Reading a nanobody interface with an Asp23/Gls24 family protein

The target is an Asp23/Gls24 family envelope stress response protein from Eubacteriales: MDVSAQSKSGRLNISEAVIGRIAQLVVRDVEGVYSMAPSPSRMRDIVLRSQRNRSILTRMNAGVAELDIYVKIKQGYRIKTVAEEIQNYVKEAVQNMTSIAVSKVNVYVQDVCVGKE

The starting binder is a nanobody: QVQLQESGGGLVQAGGSLRLSCKASGIDSGKLHKTWYRQAPGKERELVALITAGNGHFTVDSVKGRFTISRDNVQNTVYLEMNNLKPEDTAVYYCNAWVRIDFAIYWGQGTQVTVSS

Here is the predicted structure of the unmutated complex.
């Protein structure tokens, strides 16, 4: 009676939530990550004070996950290196912890911040 | 050599409580991501809860509000506190750990939890 029988949209949201939570937790452990960042808002969301812009967006296609991850990076780190580390870490963590294949991890760097280590 | 040992399983009536322990040896527990999985007879193994080396944690929706994961780094042990247990929680519970540096994965042997009505 679960999404395993077919990719029903209601059950897909439950699986996407777990994937997103795993990704969020491991991204913060990557050297050079300052914080999670909100995904860009639509104009309507801004006007209505709808500010639950998730930092990790998950899409399921035929049982395979794609993720969009929005972050801020610490000053002094190479953005490409940090982004690649996020991609690798998130993919391995999600696959190892859920057995769901990950085809793509997109990393969007929203800001470079001066931060404490 | 990293080794994990689960304990704390047993037989309990519905509505009861148990605390599972996962003790690590051979490595500093503070460097491990630890996950609790369970596998009921005839079903696939499923993720229940996790805690990262950075102390981020969560539980899946099916046990949210009933199970709590925590860590004691002095004892090198991760706990799963299970409250308001239901017959559908009956399963072998496995502790898994992995190291962020090389993604090596370690498994315990499992502990049986049986919830009678």
């Amino acid at each position: 009676m679960d999404v395993s029988a077919q990719s029903k949209s209601g059950r897909l949201n439950i699986s996407e939530a777990v994937i997103g939570r795993i990704a969020q937790l491991v991204v913060r452990d990557v050297e050079g990550v300052y914080s999670m960042a909100p995904s860009p808002s639509r104009m309507r969301d801004i006007v209505l004070r709808s500010q639950r812009n998730r930092s990790i967006l998950t899409r399921m296609n035929a049982g395979v996950a794609e993720l969009d991850i929005y972050v801020k990076i610490k000053q002094g780190y190479r953005i490409k290196t940090v982004a690649e580390e996020i991609q690798n870490y998130v993919k391995e963590a999600v696959q190892n912890m859920t057995s769901i294949a990950v085809s793509k991890v997109n990393v969007y760097v929203q800001d470079v911040c001066v931060g404490k280590e | 050599q990293v080794q994990l040992q689960e304990s704390g399983g047993g037989l309990v009536q519905a509505g009861g409580s148990l605390r599972l322990s996962c003790k690590a040896s051979g490595i500093d527990s503070g460097k491990l991501h630890k996950t609790w999985y369970r596998q009921a007879p005839g079903k696939e193994r499923e993720l229940v809860a996790l805690i990262t080396a950075g102390n981020g944690h969560f539980t899946v929706d099916s046990v949210k509000g009933r199970f709590t994961i925590s860590r004691d780094n002095v004892q090198n042990t991760v706990y799963l506190e299970m409250n308001n247990l239901k017959p559908e929680d009956t399963a072998v519970y496995y502790c898994n750990a992995w190291v962020r540096i090389d993604f090596a994965i370690y498994w315990g042997q499992g502990t049986q939890v049986t919830v009678s009505s």

The site is mostly helical, with one target stretch running from Val18 to Asp29 and another from Tyr89 to Met97. The binder's CDR2 meets the first and its CDR3 the second. Numbering is sequential along each chain, not by an antibody scheme. All structures and binding effects here come from prediction, not laboratory testing.

Each candidate carries substitutions in the parent sequence, the best binder so far, and replaces it only if predicted to do better.

1. Problem: Binder Arg100 rests on target Tyr89, and Phe103 on Tyr89 and Glu92. After R100K and F103R, how does binding compare? Solution: It is predicted to be comparable. Lys100 keeps Tyr89 and forms a salt bridge with target Glu85, while Arg103 pairs with Glu92. The charge pairs may merely offset lost aromatic packing.

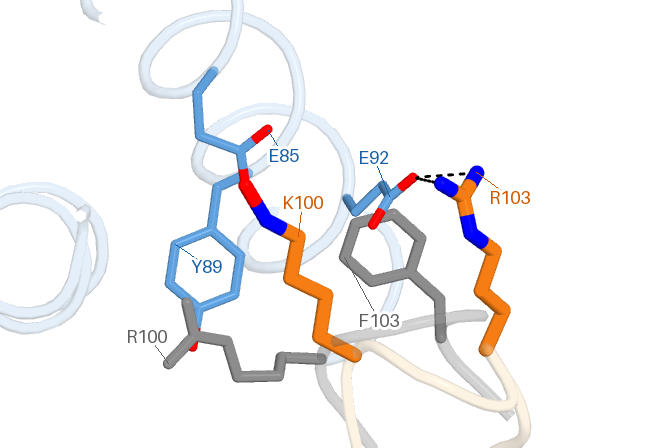
R100K and F103R beside target Glu85, Tyr89 and Glu92, with old side chains gray, new ones orange and target residues blue. Dashes in these pictures mark polar contacts in a single prediction; the discussion ignores those that don't recur across predictions.

2. Problem: Binder Gly54 grazes target Asp29, and Gly56 grazes Leu25. How do G54A and G56F affect recognition? Solution: Predicted recognition suffers, and no reliable pose emerges. Glycine permits unusual backbone angles, so replacing both may strain the loop.

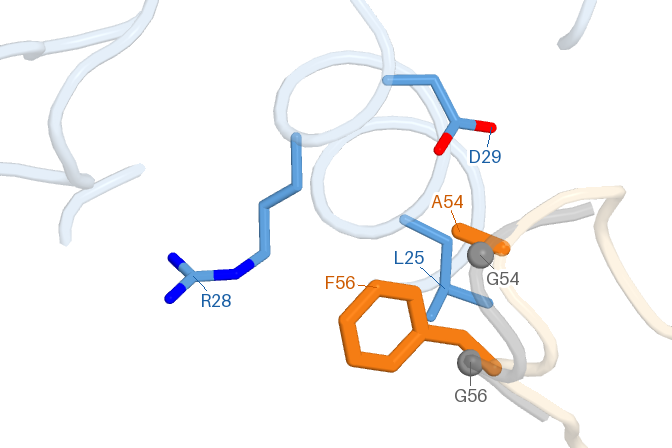
G54A and G56F with target Leu25, Arg28 and Asp29.

3. Problem: Binder His57 brushes target Leu25, while Phe58 covers Val18, Arg21 and Ile22. Does H57L with F58E gain or lose affinity? Solution: It loses predicted affinity and cannot be placed confidently. Glutamate probably suits this largely nonpolar patch poorly, though Leu57 may contribute.

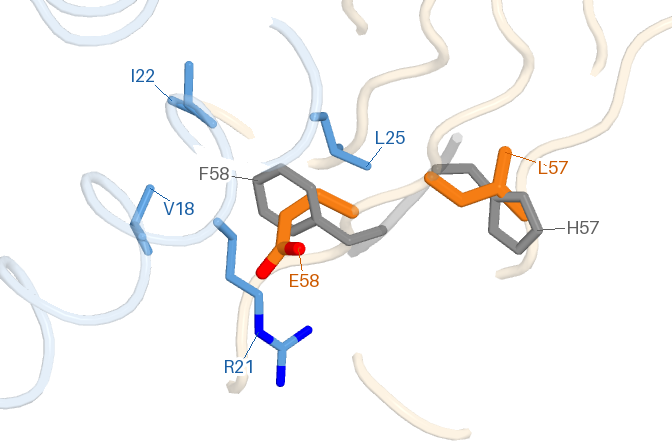
H57L and F58E with target Val18, Arg21, Ile22 and Leu25.

4. Problem: Binder Leu50 and Phe58 both contact target Ile22. If the budget covers only improvements, does L50K with F58L qualify? Solution: It doesn't; predicted binding goes down and the pose is uncertain. Burying lysine's charge against Ile22 is a plausible cost.

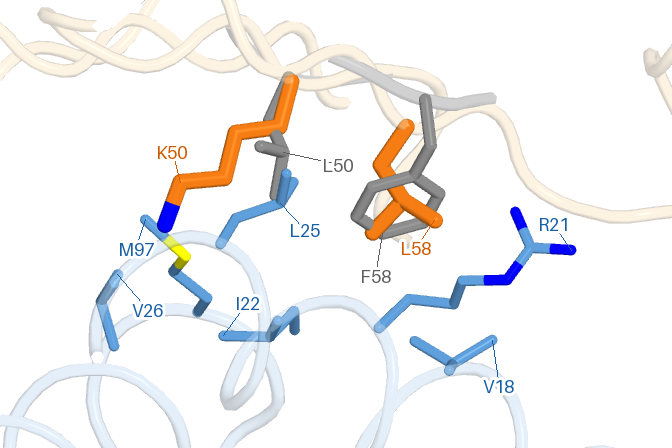
L50K and F58L with target Val18, Arg21, Ile22, Leu25, Val26 and Met97.

5. Problem: Binder Thr52 lies against target Leu25, and Arg100 against Tyr89. Do T52I and R100T give the target a stronger partner? Solution: No, the prediction is for an equivalent one. Both new residues keep the same neighbours, suggesting that neither the hydroxyl nor the charge is essential.

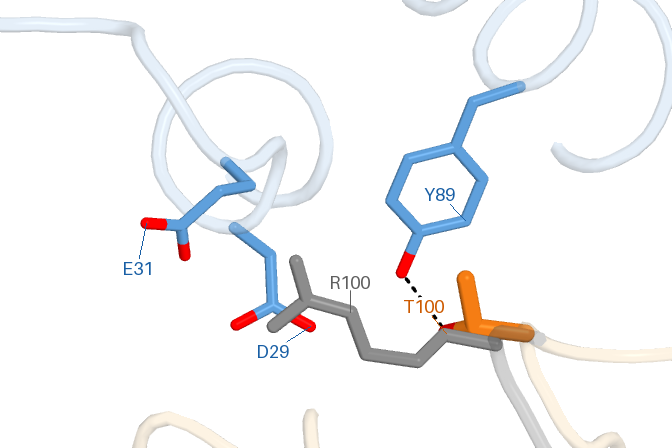
R100T with target Asp29, Glu31 and Tyr89.

6. Problem: Binder Leu50 meets target Ile22, and Gly54 just reaches Asp29. How does binding compare after L50W and G54L? Solution: Modelled binding is comparable. Trp50 spreads across target Ile22, Leu25, Val26 and Met97, and Leu54 leans on Asp29. There appears to be room, but filling it brings no net gain.

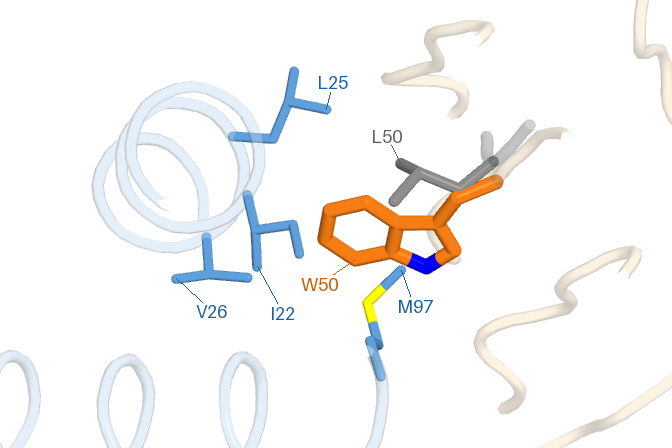
L50W with target Ile22, Leu25, Val26 and Met97.

7. Problem: Binder Gly54 skims target Asp29, and Ile105 rests on Asn96. What do G54Y and I105N do to recognition? Solution: It looks essentially the same in the prediction. Tyr54 lies against Asp29, and Asn105 hydrogen-bonds to Asn96. Position 54 again accepts bulk, pointing to G56F as candidate 2's likelier problem.

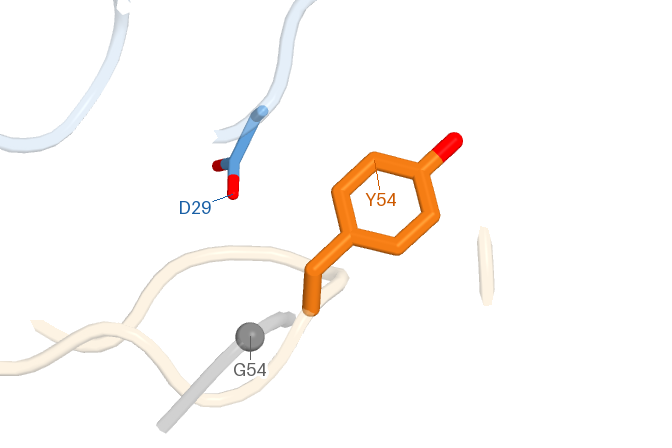
G54Y with target Asp29.

8. Problem: Binder Trp98 spans target Tyr89, Ala93 and Met97, and Arg100 touches Tyr89. Is affinity gained or lost with W98L and R100F? Solution: Predicted affinity is gained, making this the parent sequence. Leu98 sits on Ala93 and Asn96, while Phe100 only grazes Tyr89. Binder His33 loses its hydrogen bond to Tyr89, but Gly54's backbone gains one to target Asp29. The smaller leucine may let the binder settle differently, though neither substitution is isolated.

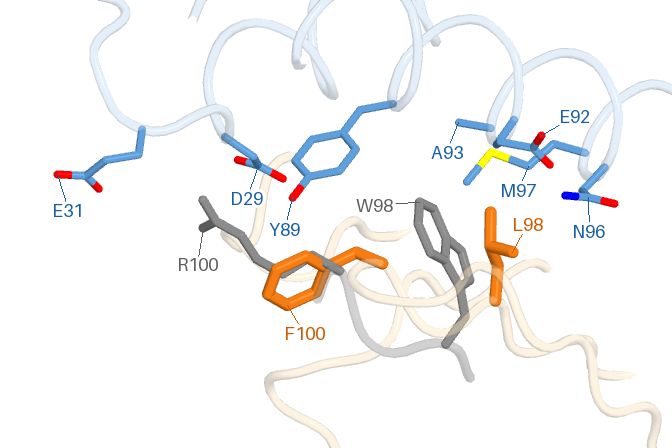
W98L and R100F with target Tyr89, Ala93, Asn96 and Met97.

9. Problem: Binder Thr35 scarcely reaches target Met97, and Phe58 contacts Val18 and Arg21. Does T35V with F58L earn a place in the budget? Solution: It does; predicted binding goes up, and both substitutions are kept. Val35 packs against Met97, while Leu58 retains Arg21. Swapping a hydroxyl for a methyl plausibly suits methionine. This result also makes Lys50 the main suspect in candidate 4.

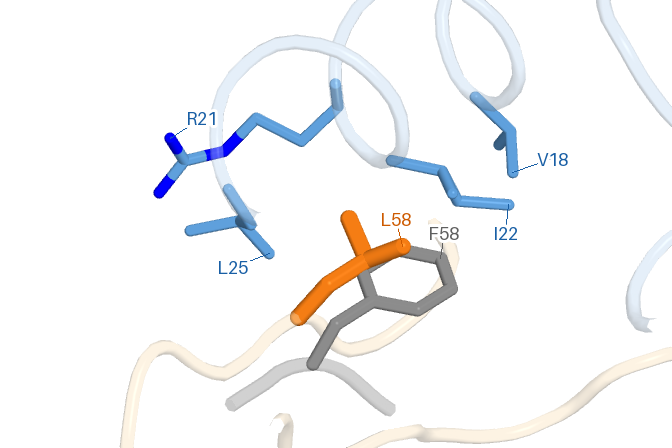
F58L with target Val18, Arg21, Ile22 and Leu25.

10. Problem: Binder Val35 touches target Met97, and Phe103 touches Asn88, Tyr89 and Glu92. Do V35L and F103Y make a stronger partner? Solution: No, a weaker one is predicted. Leu35 keeps Met97, but Tyr103 loses Asn88, and binder Thr52 loses a hydrogen bond to target Asp29. The larger side chains may nudge the binder out of position.

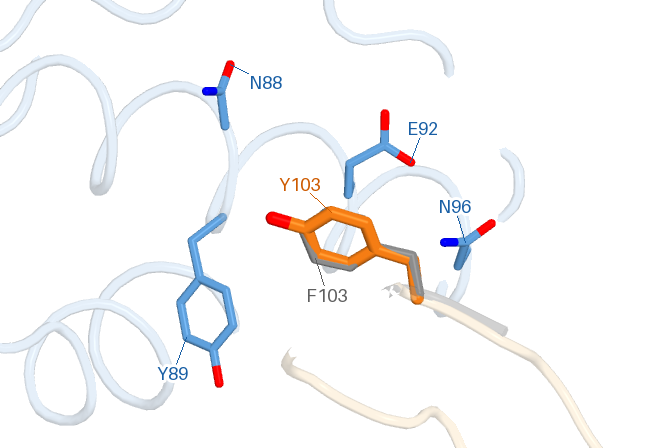
F103Y with target Asn88, Tyr89, Glu92 and Asn96.

11. Problem: Binder Val35 contacts target Met97, and Leu98 contacts Ala93 and Asn96. How does binding compare following V35T and L98F? Solution: It is predicted to be far worse, with no dependable pose. Thr35 worked alongside Leu98 earlier, so suspicion falls on Phe98. Size alone cannot explain it, since the starting binder accommodates tryptophan there.

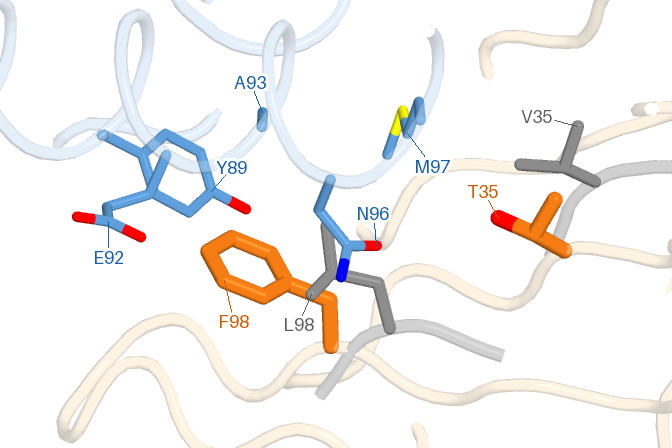
V35T and L98F with target Tyr89, Ala93, Asn96 and Met97.

12. Problem: Binder Gly54's backbone hydrogen-bonds to target Asp29, and Phe100 lies against Asp29 and Tyr89. How do G54R and F100K affect recognition? Solution: Predicted recognition improves, giving a new parent sequence. The pose shifts: Arg54 forms a salt bridge with Asp29, Lys100 makes a backbone hydrogen bond with Tyr89, and binder His33 bonds to Tyr89 again. Charge pairing may supply what leucine and tyrosine at 54 could not, although Lys100 may share the credit.

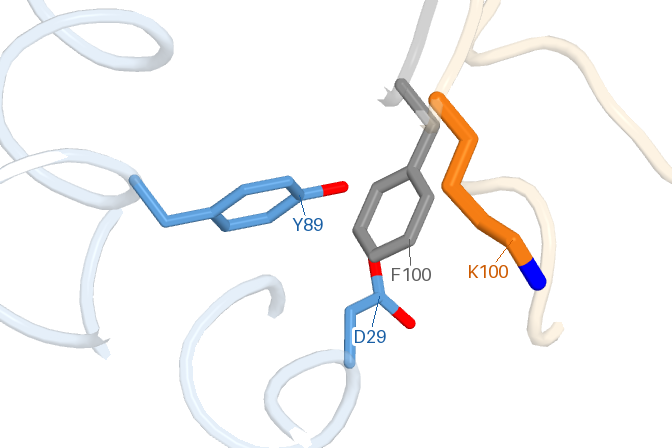
F100K with target Asp29 and Tyr89.

13. Problem: Binder Thr59 has no lasting target contact, while Phe103 covers target Tyr89, Glu92 and Ala93. Does T59Q with F103N gain or lose affinity? Solution: It loses a great deal of predicted affinity, and its placement is unreliable. Asparagine is probably too short and polar to replace the ring.

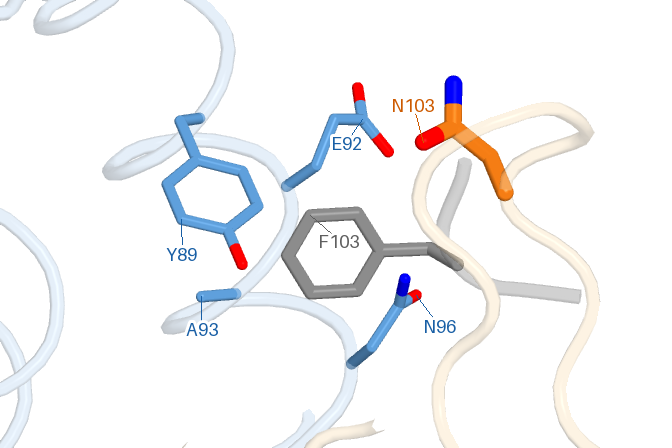
F103N with target Tyr89, Glu92, Ala93 and Asn96.

14. Problem: Binder Gly30 makes no persistent contact, and Ile105 now only brushes target Asn96. Does G30T with I105A qualify for the budget? Solution: It qualifies; predicted binding goes up, and both are carried forward. Neither new residue steadily touches the target, but binder Phe103 now reaches Asn96. Trimming 105 may make room, though the contacts explain little.

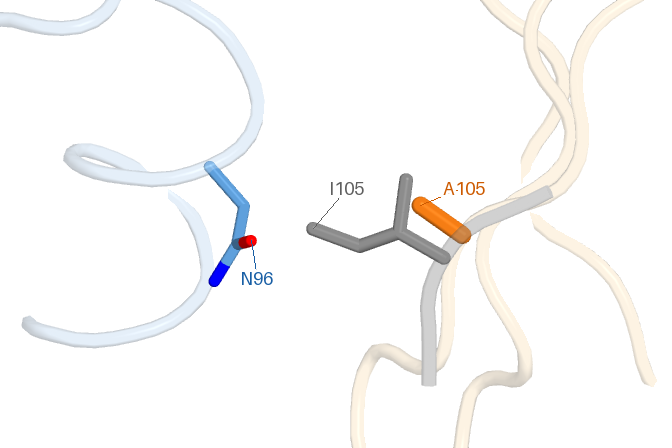
I105A with target Asn96.

15. Problem: Binder Thr52 rests on target Leu25, and His57 skims Arg21 and Leu25. Do T52H and H57L offer a stronger partner? Solution: No, a far weaker one is predicted. His52 hydrogen-bonds to Asp29 and the Leu25 backbone, and Leu57 makes a backbone hydrogen bond with Arg21. However, binder Leu50 leaves target Ile22 and Arg54 stops packing against Asp29, so the new bonds may come at the expense of overall fit.

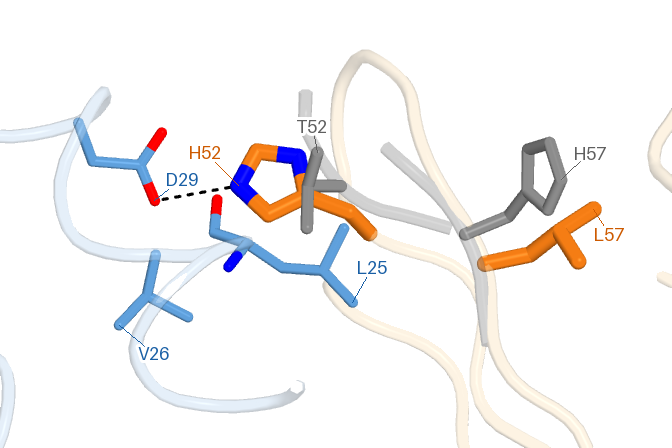
T52H and H57L with target Leu25, Val26 and Asp29.

16. Problem: Binder Val35 now just grazes target Met97, and Leu58 contacts Val18 and Arg21. How does binding compare after V35M and L58F? Solution: Predicted binding is worse. Met35 packs against Met97 and Phe58 adds target Ile22 and Leu25, but binder Leu50 moves from Ile22 to Met97. As in candidate 10, enlarging 35 may disturb its neighbours, though Phe58 could contribute.

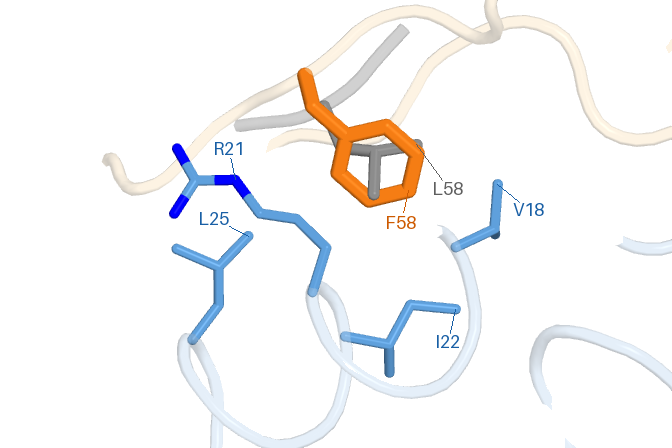
L58F with target Val18, Arg21, Ile22 and Leu25.

The best design is candidate 14, predicted to bind far better than the start, with a confidently modelled interface. It carries G30T, T35V, G54R, F58L, W98L, R100K and I105A: QVQLQESGGGLVQAGGSLRLSCKASGIDSTKLHKVWYRQAPGKERELVALITARNGHLTVDSVKGRFTISRDNVQNTVYLEMNNLKPEDTAVYYCNALVKIDFAAYWGQGTQVTVSS

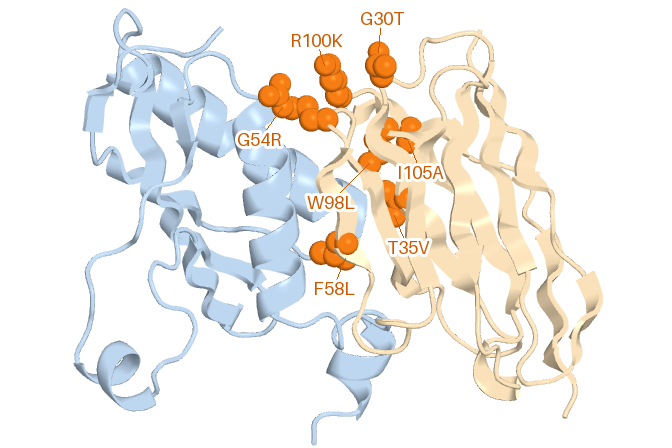
The final complex, with the target pale blue, the binder pale orange and side chains changed from the start as orange spheres.

The predictions favor modest, mostly nonpolar side chains along the first target stretch: binder Leu50 on Ile22, Thr52 on Leu25, and Leu58 on Val18 and Arg21. They favor arginine at 54 opposite target Asp29, despite nearby Arg28. Along the second stretch, they favor Leu98 on target Asn96 and Met97, Phe103 across Tyr89 to Asn96, and compact residues at 35 and 105. Binder His33 and Lys100 hydrogen-bond with target Tyr89, and Tyr37 with the Met97 backbone, although position 100 tolerates varied side chains.

Because substitutions came in pairs, the warnings are inferences. The predictions argue against lysine at 50, histidine at 52, phenylalanine at 56 or 98, leucine at 57, glutamate at 58, longer side chains at 35, and asparagine or tyrosine at 103. They favor a well-matched fit over simply adding contacts.